The target is a pyruvate kinase C-terminal domain-containing protein from aphids (Aphidinae), possibly just one domain of it. The binding site spans a helix near its N-terminus and an exposed β-strand near its C-terminus.

Target sequence: MLCFQSKPKIDPAHAVSIGCVEVSFKCHAAAIIVITTSGLLAQLIARYRPRRPVLAIVRHGKSARKLSVWRNVIALQYIDPIENIWSKEIENRTRFAMDFGKRKGILHQGNLVLHMSCSKQNAGLTP

Starting minibinder, 72 residues: NYRFDFDFEKAENDPLKGEYIAKFIDEDTGDYLIFIIRPYLVRNEEKGTDDLVMEFYDEKGRFLFLIIISEV

Computed backbone of the complex, before any changes:
Amino acid sequence: MLCFQSKPKIDPAHAVSIGCVEVSFKCHAAAIIVITTSGLLAQLIARYRPRRPVLAIVRHGKSARKLSVWRNVIALQYIDPIENIWSKEIENRTRFAMDFGKRKGILHQGNLVLHMSCSKQNAGLTP
Amino acid sequence: NYRFDFDFEKAENDPLKGEYIAKFIDEDTGDYLIFIIRPYLVRNEEKGTDDLVMEFYDEKGRFLFLIIISEV
Repeated sequence: MLCFQSKPKIDPAHAVSIGCVEVSFKCHAAAIIVITTSGLLAQLIARYRPRRPVLAIVRHGKSARKLSVWRNVIALQYIDPIENIWSKEIENRTRFAMDFGKRKGILHQGNLVLHMSCSKQNAGLTP
Repeated sequence: NYRFDFDFEKAENDPLKGEYIAKFIDEDTGDYLIFIIRPYLVRNEEKGTDDLVMEFYDEKGRFLFLIIISEV
């Protein structure tokens, strides 16, 4: 069974991005960390004008350059060797972003950070 | 124009148990999507703090994405 009527009119990626920004407002997040391959999710989040920086973690310089046009996005290229275990890869990229945020004065001890993921593996595969 | 509506009735019972309903609404057309949100805590052993995980599902119970809120 396929329902095509509502899906073309409301793009779930836009809804997700708006939801991310709204949660960041409500919890007073100091930053939003986004792990993204193409940069698209970071661009969508940026479009909806979060109050704090978006730290977008990408592996390709091309993606980082595309994101540089957005005032509220800091694109960070992660070049360390790829981990075979995806949850470990996400952990490493997240740590990289957190360390950057601390060094630049974006993040301070006690601040909250919002991390966005499209995979349950990032949450430790809870039941 | 878009907005999220959250079902605050479930938050009154214990915000870390059960499921919440969030409605994403296109205000120009009235079209909407329903998300089911399942919150829970995960211990961050390195920091000795808890991360708040919010899992988002569609109406049919399929996983879509999650948001993690953690303390620096």

The binder's last strand pairs with the target strand around V113–S117, while side chains from its sheet face the target helix around A15–V23. All structures and binding effects here are computed, with none measured. Each variant is built on and compared with the reference, the best design so far, and swaps are always in the binder.

Y40→N leaves predicted binding about the same. The tyrosine, on the third strand, only grazes target A123, and asparagine keeps no steady contact, so there seems little to lose. The reference stands.

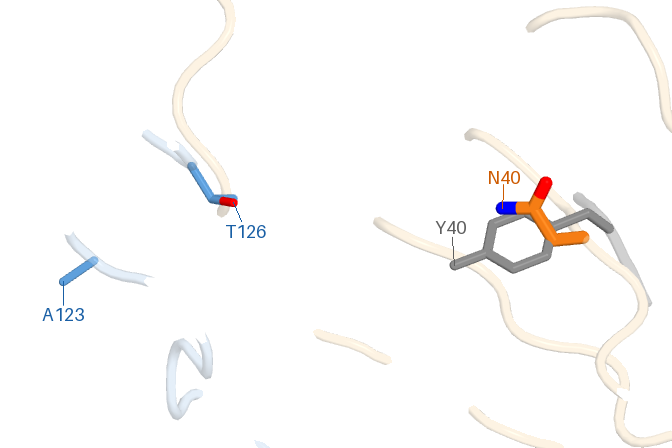
Y40→N near target A123 and T126, with the old side chain gray, the new one orange and target residues blue. The close-ups each come from a single predicted structure, whose polar contacts are dashed; the description keeps to bonds found in a majority of the models.

Y57→T with V72→A is predicted to be harmless, and is not kept. Threonine gives up the tyrosine's hydrogen bond and packing with target K120. At the binder's C-terminus, alanine loses much of valine's reach, including target M98 and K102, but retains the backbone hydrogen bonds to G110 and N111. Those may matter more than side-chain bulk.

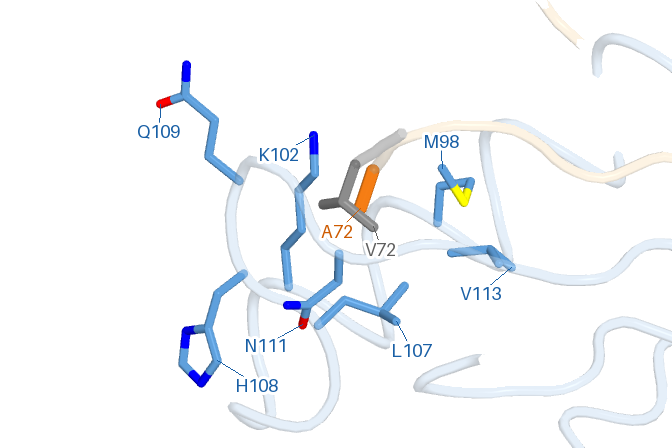
V72→A among target M98, K102, L107 and N111.

F63→W makes no real difference in the prediction. Both rings lie against target C118, S119 and K120, so this loop position appears to have room for a larger aromatic without profiting from it.

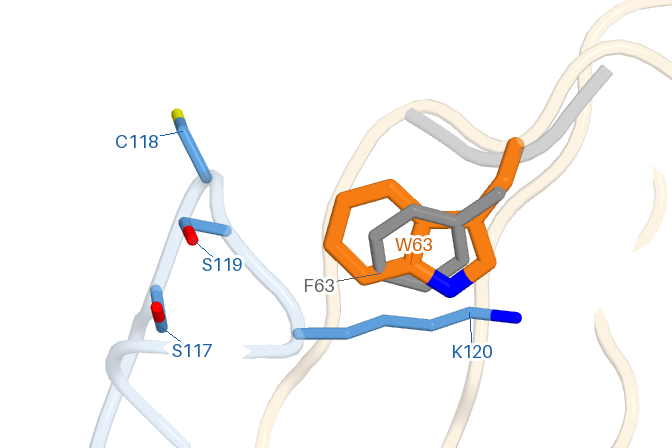
F63→W beside target C118, S119 and K120.

With F4→E and S70→V, predicted binding holds level. Glutamate abandons the first strand's packing on target I18 and G19, while binder L33 picks up I18, perhaps compensating. Valine preserves the hydrogen bond from position 70 to target V113, which needs only the backbone.

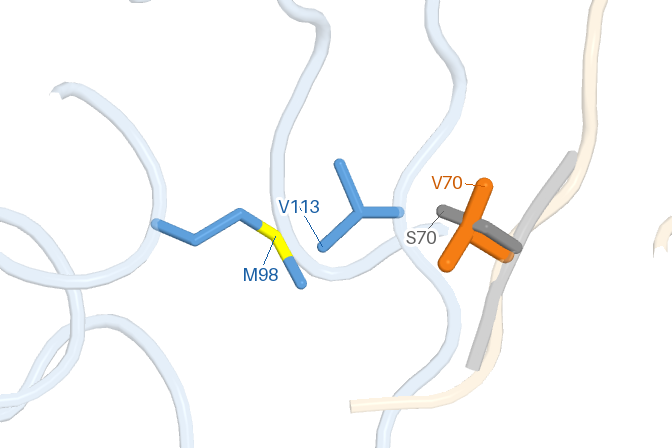
S70→V near target M98 and V113.

F65→Y comes out ahead in the prediction. Phenylalanine, on the pairing strand, packs against target V16 and M116. Tyrosine keeps both, extends to P12, A13 and C118, and hydrogen-bonds to the backbone of A13. The likely benefit is that its ring still fits the hydrophobic space between helix and strand while its hydroxyl finds a polar partner. This variant becomes the reference.

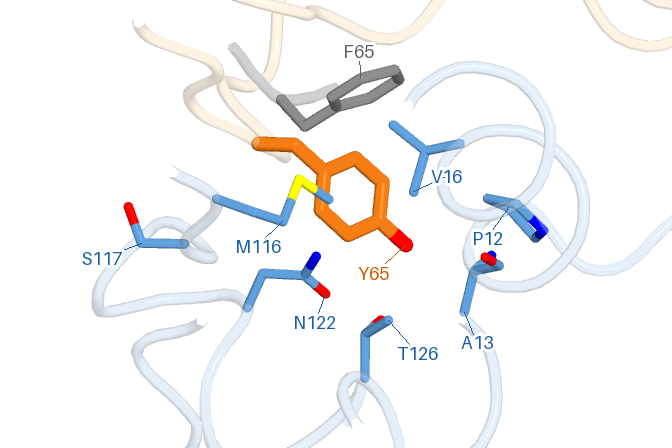
F65→Y with target P12, A13, V16 and M116.

For F63→Y with Y65→F, predicted binding is much weaker. Position 65 falls back to target V16 and M116 and loses the A13 hydrogen bond. Y63 touches target C118 and S119, but binder residues 63 and 64 both lose their backbone bonds to S119. The preceding variant points to the missing hydroxyl at 65, though Y63 may contribute. The reference keeps Y65.

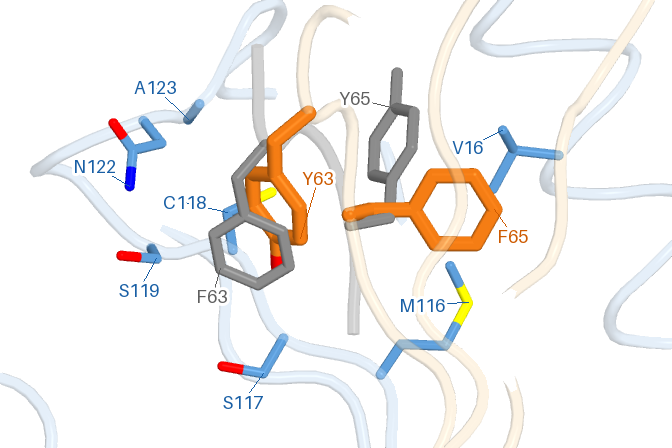
Y65→F and F63→Y near target V16, M116, C118 and S119.

D5→E with I68→T is neutral in the prediction and is set aside. Neither acid at position 5 holds a target contact. Threonine, β-branched like isoleucine and well suited to a strand, maintains both the backbone pairing and the packing with target H115.

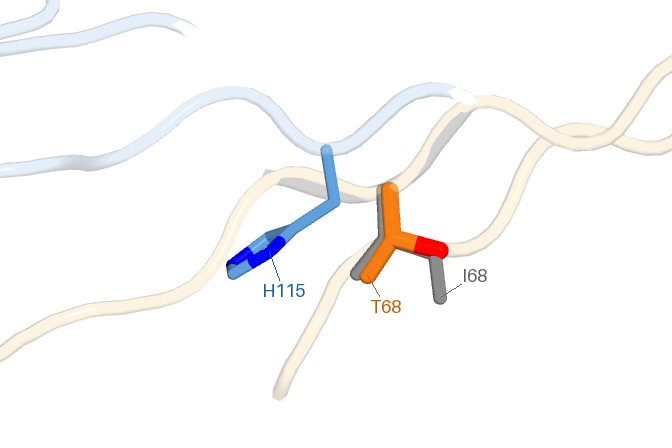
I68→T against target H115.

E46→D has no appreciable predicted effect. This loop residue has no steady target contact in the current reference, and shortening the acid creates none.

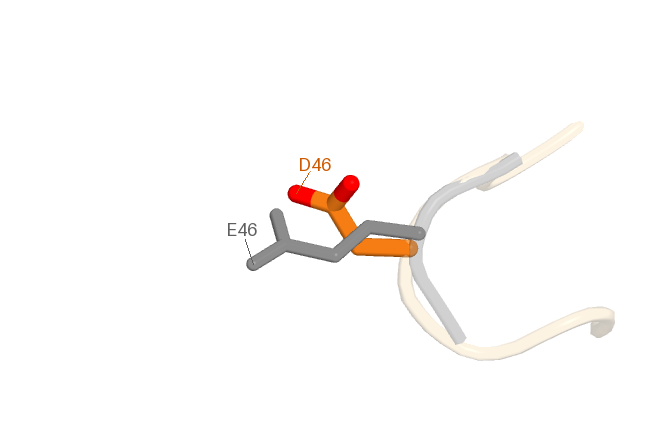
E46→D, with no target residue close enough to draw.

L66→I with I67→M draws level with the reference in the prediction. Position 66 keeps its backbone bond to target S117. The longer methionine adds target V23 to the C20, L114 and M116 that isoleucine already touches, while binder I69 loses L114. Neither swap is kept.

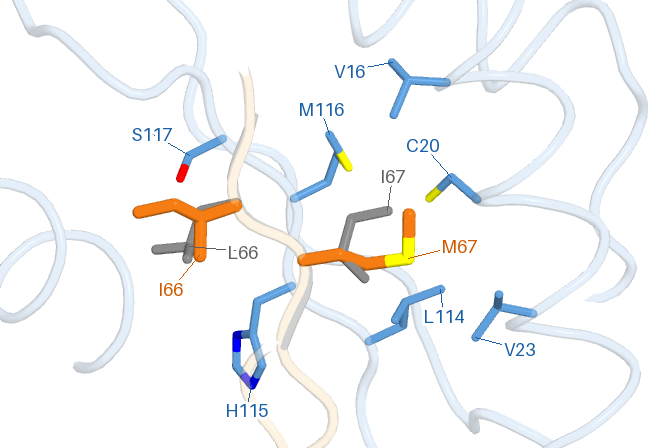
I67→M and L66→I near target C20, V23, L114, M116 and S117.

Predicted binding is also unmoved by L64→Q with E71→K. Glutamine retains the backbone pairing with target S119 and still hydrogen-bonds to N122. Lysine lies against target G110 and L112 just as glutamate does, suggesting that charge matters little there.

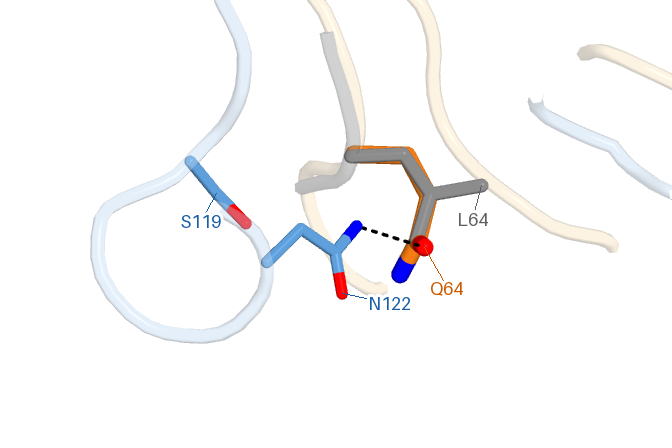
L64→Q beside target S119 and N122.

I67→M alone is predicted to be harmless. Methionine again reaches target V23, but binder Y65 loses M116 and binder I69 loses L114. The hydrophobic packing seems to be redistributed with no net gain, and I67 stays.

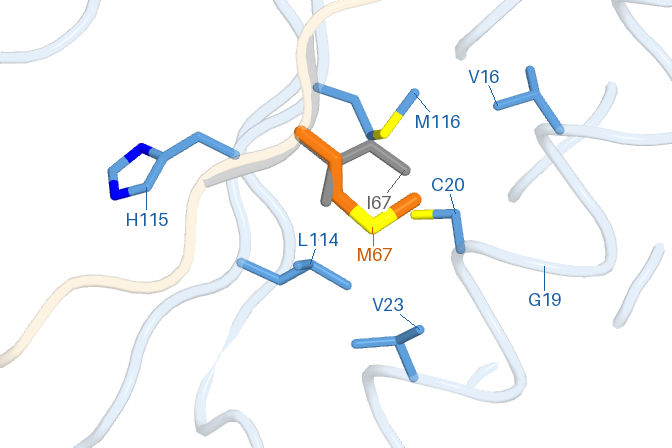
I67→M among target C20, V23, L114 and M116.

Y65→N with L66→E comes out behind in the prediction. Asparagine touches target M116 and bonds to the S117 backbone, but no longer reaches P12, A13 or V16. Glutamate loses position 66's backbone pairing with S117, and the neighboring bonds to target S119 go too. Losing the ring and loosening the strand could each be costly, and this discarded variant cannot separate them.

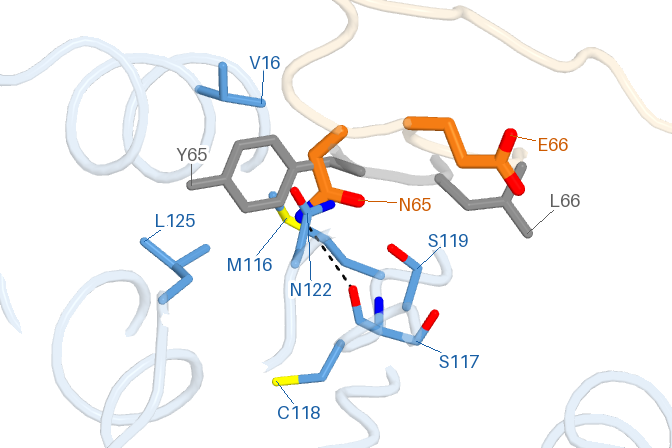
Y65→N and L66→E near target V16, M116, S117 and S119.

D31→N leaves the prediction essentially unchanged. Acid and amide are similar in shape and both rest on target I10, a contact that should not need a charge.

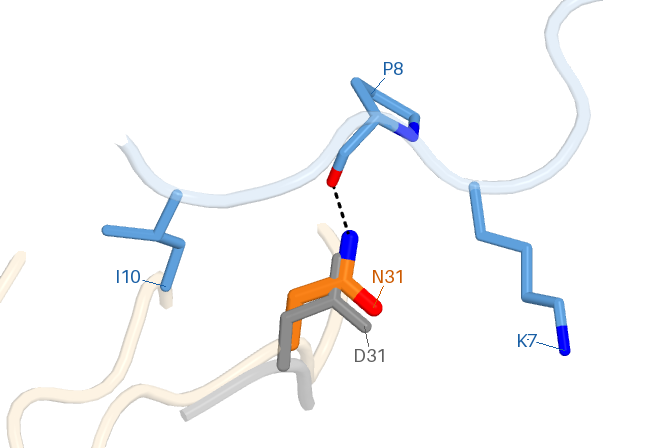
D31→N near target K7, P8 and I10.

With F24→V and I68→T, predicted binding is stronger. On the second strand, phenylalanine covers target I10, A15 and I18, whereas valine touches only A15. T68 preserves the contacts with target H115. Elsewhere, binder F4 gains target E22, F8 gains V23, and the F6 backbone bonds to K26. A smaller residue at 24 may let the binder's N-terminal segment settle against the helix. The earlier neutral result involving I68→T fits that reading, but F24→V is never tested alone. Both swaps enter the reference.

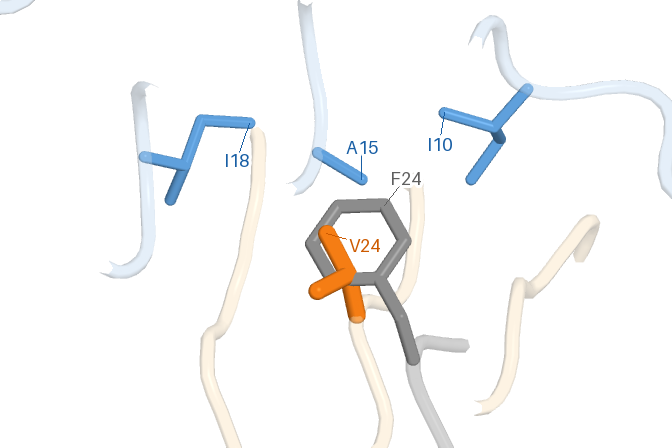
F24→V facing target I10, A15 and I18.

E19→P with L66→I comes out ahead in the prediction. Loop position 19 has no steady target contact before or after, and position 66 keeps the same backbone bond to target S117, so the contacts do not explain the gain. Proline might stiffen the loop and isoleucine might favor the strand, but neither is isolated. Both are carried forward.

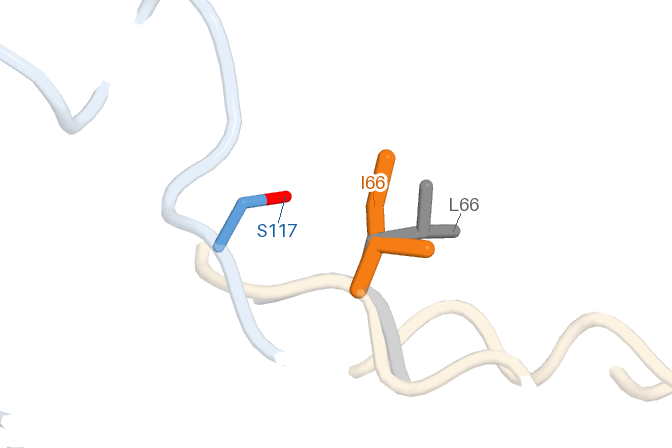
L66→I beside target S117.

E45→K with K47→S gives about the same predicted binding. Neither loop position engages the target steadily. Between them, binder E46 forms a salt bridge with target R95, without evident benefit, and the reference stays.

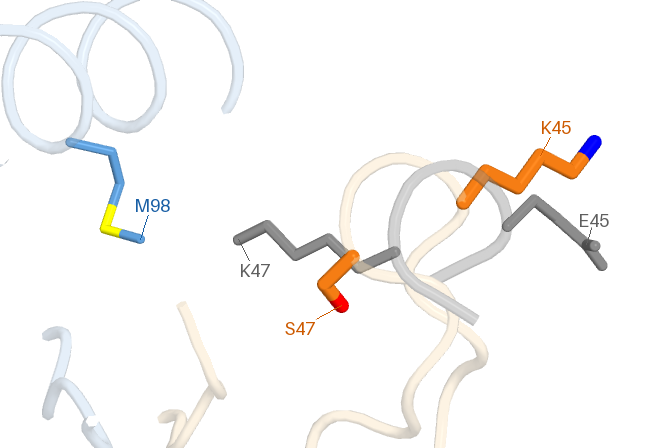
K47→S and E45→K near target M98.

F63→L with S70→A is predicted to be harmless. Leucine retains the packing and backbone bond with target S119, so a ring appears optional. Alanine loses serine's hydrogen bond to target H115 but stays paired with V113. Neither swap is adopted.

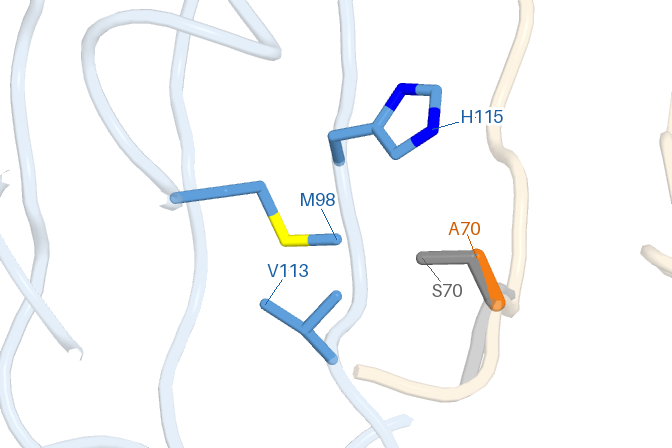
S70→A near target M98, V113 and H115.

F35→L with V72→Y is predicted to be harmful. Leucine, on the third strand, still packs against target A15 and V16. The terminal tyrosine keeps target M98 and K102 but loses Q109 and the backbone bond to G110. Binder Y65 also loses its hydrogen bond to target A13. Either a bulky terminus or a smaller residue against the helix could shift the binder, so the cause remains open and the variant is dropped.

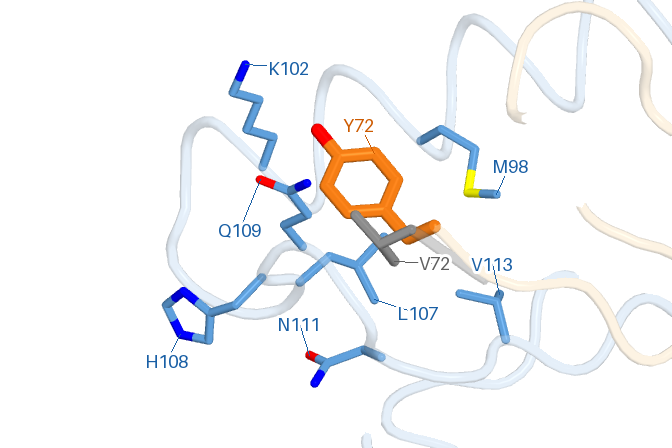
V72→Y among target M98, K102, L107, Q109 and N111.

Y2→F neither helps nor hurts in the prediction. Both rings pack on target I10 and I18, so the hydroxyl appears dispensable at this first-strand position. Y2 stays.

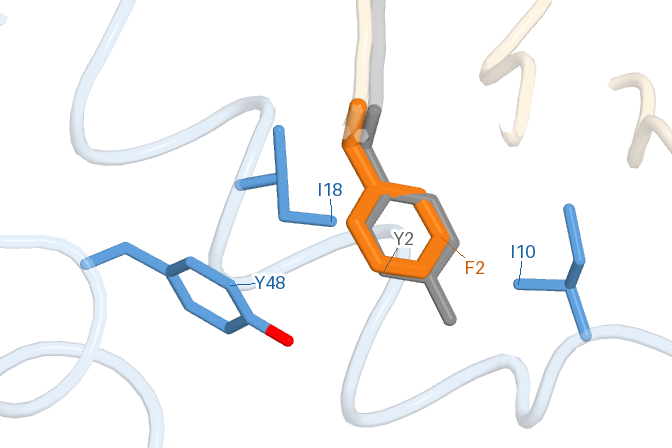
Y2→F near target I10, I18 and Y48.

The best design overall carries E19→P, F24→V, F65→Y, L66→I and I68→T. It comes out far ahead of the start in the prediction, with a confidently modelled interface.

Final sequence: NYRFDFDFEKAENDPLKGPYIAKVIDEDTGDYLIFIIRPYLVRNEEKGTDDLVMEFYDEKGRFLYIITISEV

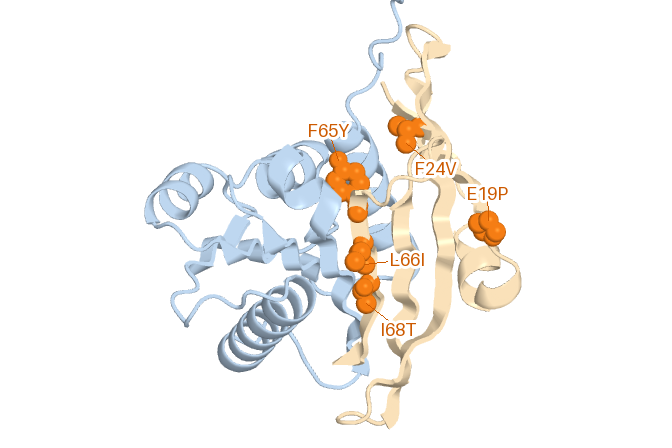
The final complex, with the target pale blue, the binder pale orange and side chains that differ from the start as orange spheres.

Against this target, the predictions favor a binder strand, residues 64–72, whose backbone pairs with the target from S119 back to G110. The clearest side-chain preference is tyrosine at binder position 65, with its ring on target V16 and M116 and its hydroxyl within reach of the A13 backbone. Hydrophobic residues at 67 and 69 cover target C20, C27, L112 and L114, and a small residue, valine or alanine, suits 72. The best design also has β-branched residues at 66 and 68, proline at 19 and a compact valine at 24, with binder F4, F8, L33 and F35 along the target helix. The swaps among these were kept only in pairs, so their individual worth is uncertain.

Binder positions 63, 70 and 71 tolerate some variety, and the changes at 40 and 45–47 offer no predicted gain. The predictions argue for avoiding loss of the tyrosine at 65, and for caution with glutamate at 66 or with tyrosine at 72 alongside leucine at 35. Every variant that falls behind in the prediction loses both the hydrogen bond to target A13 and part of the backbone pairing.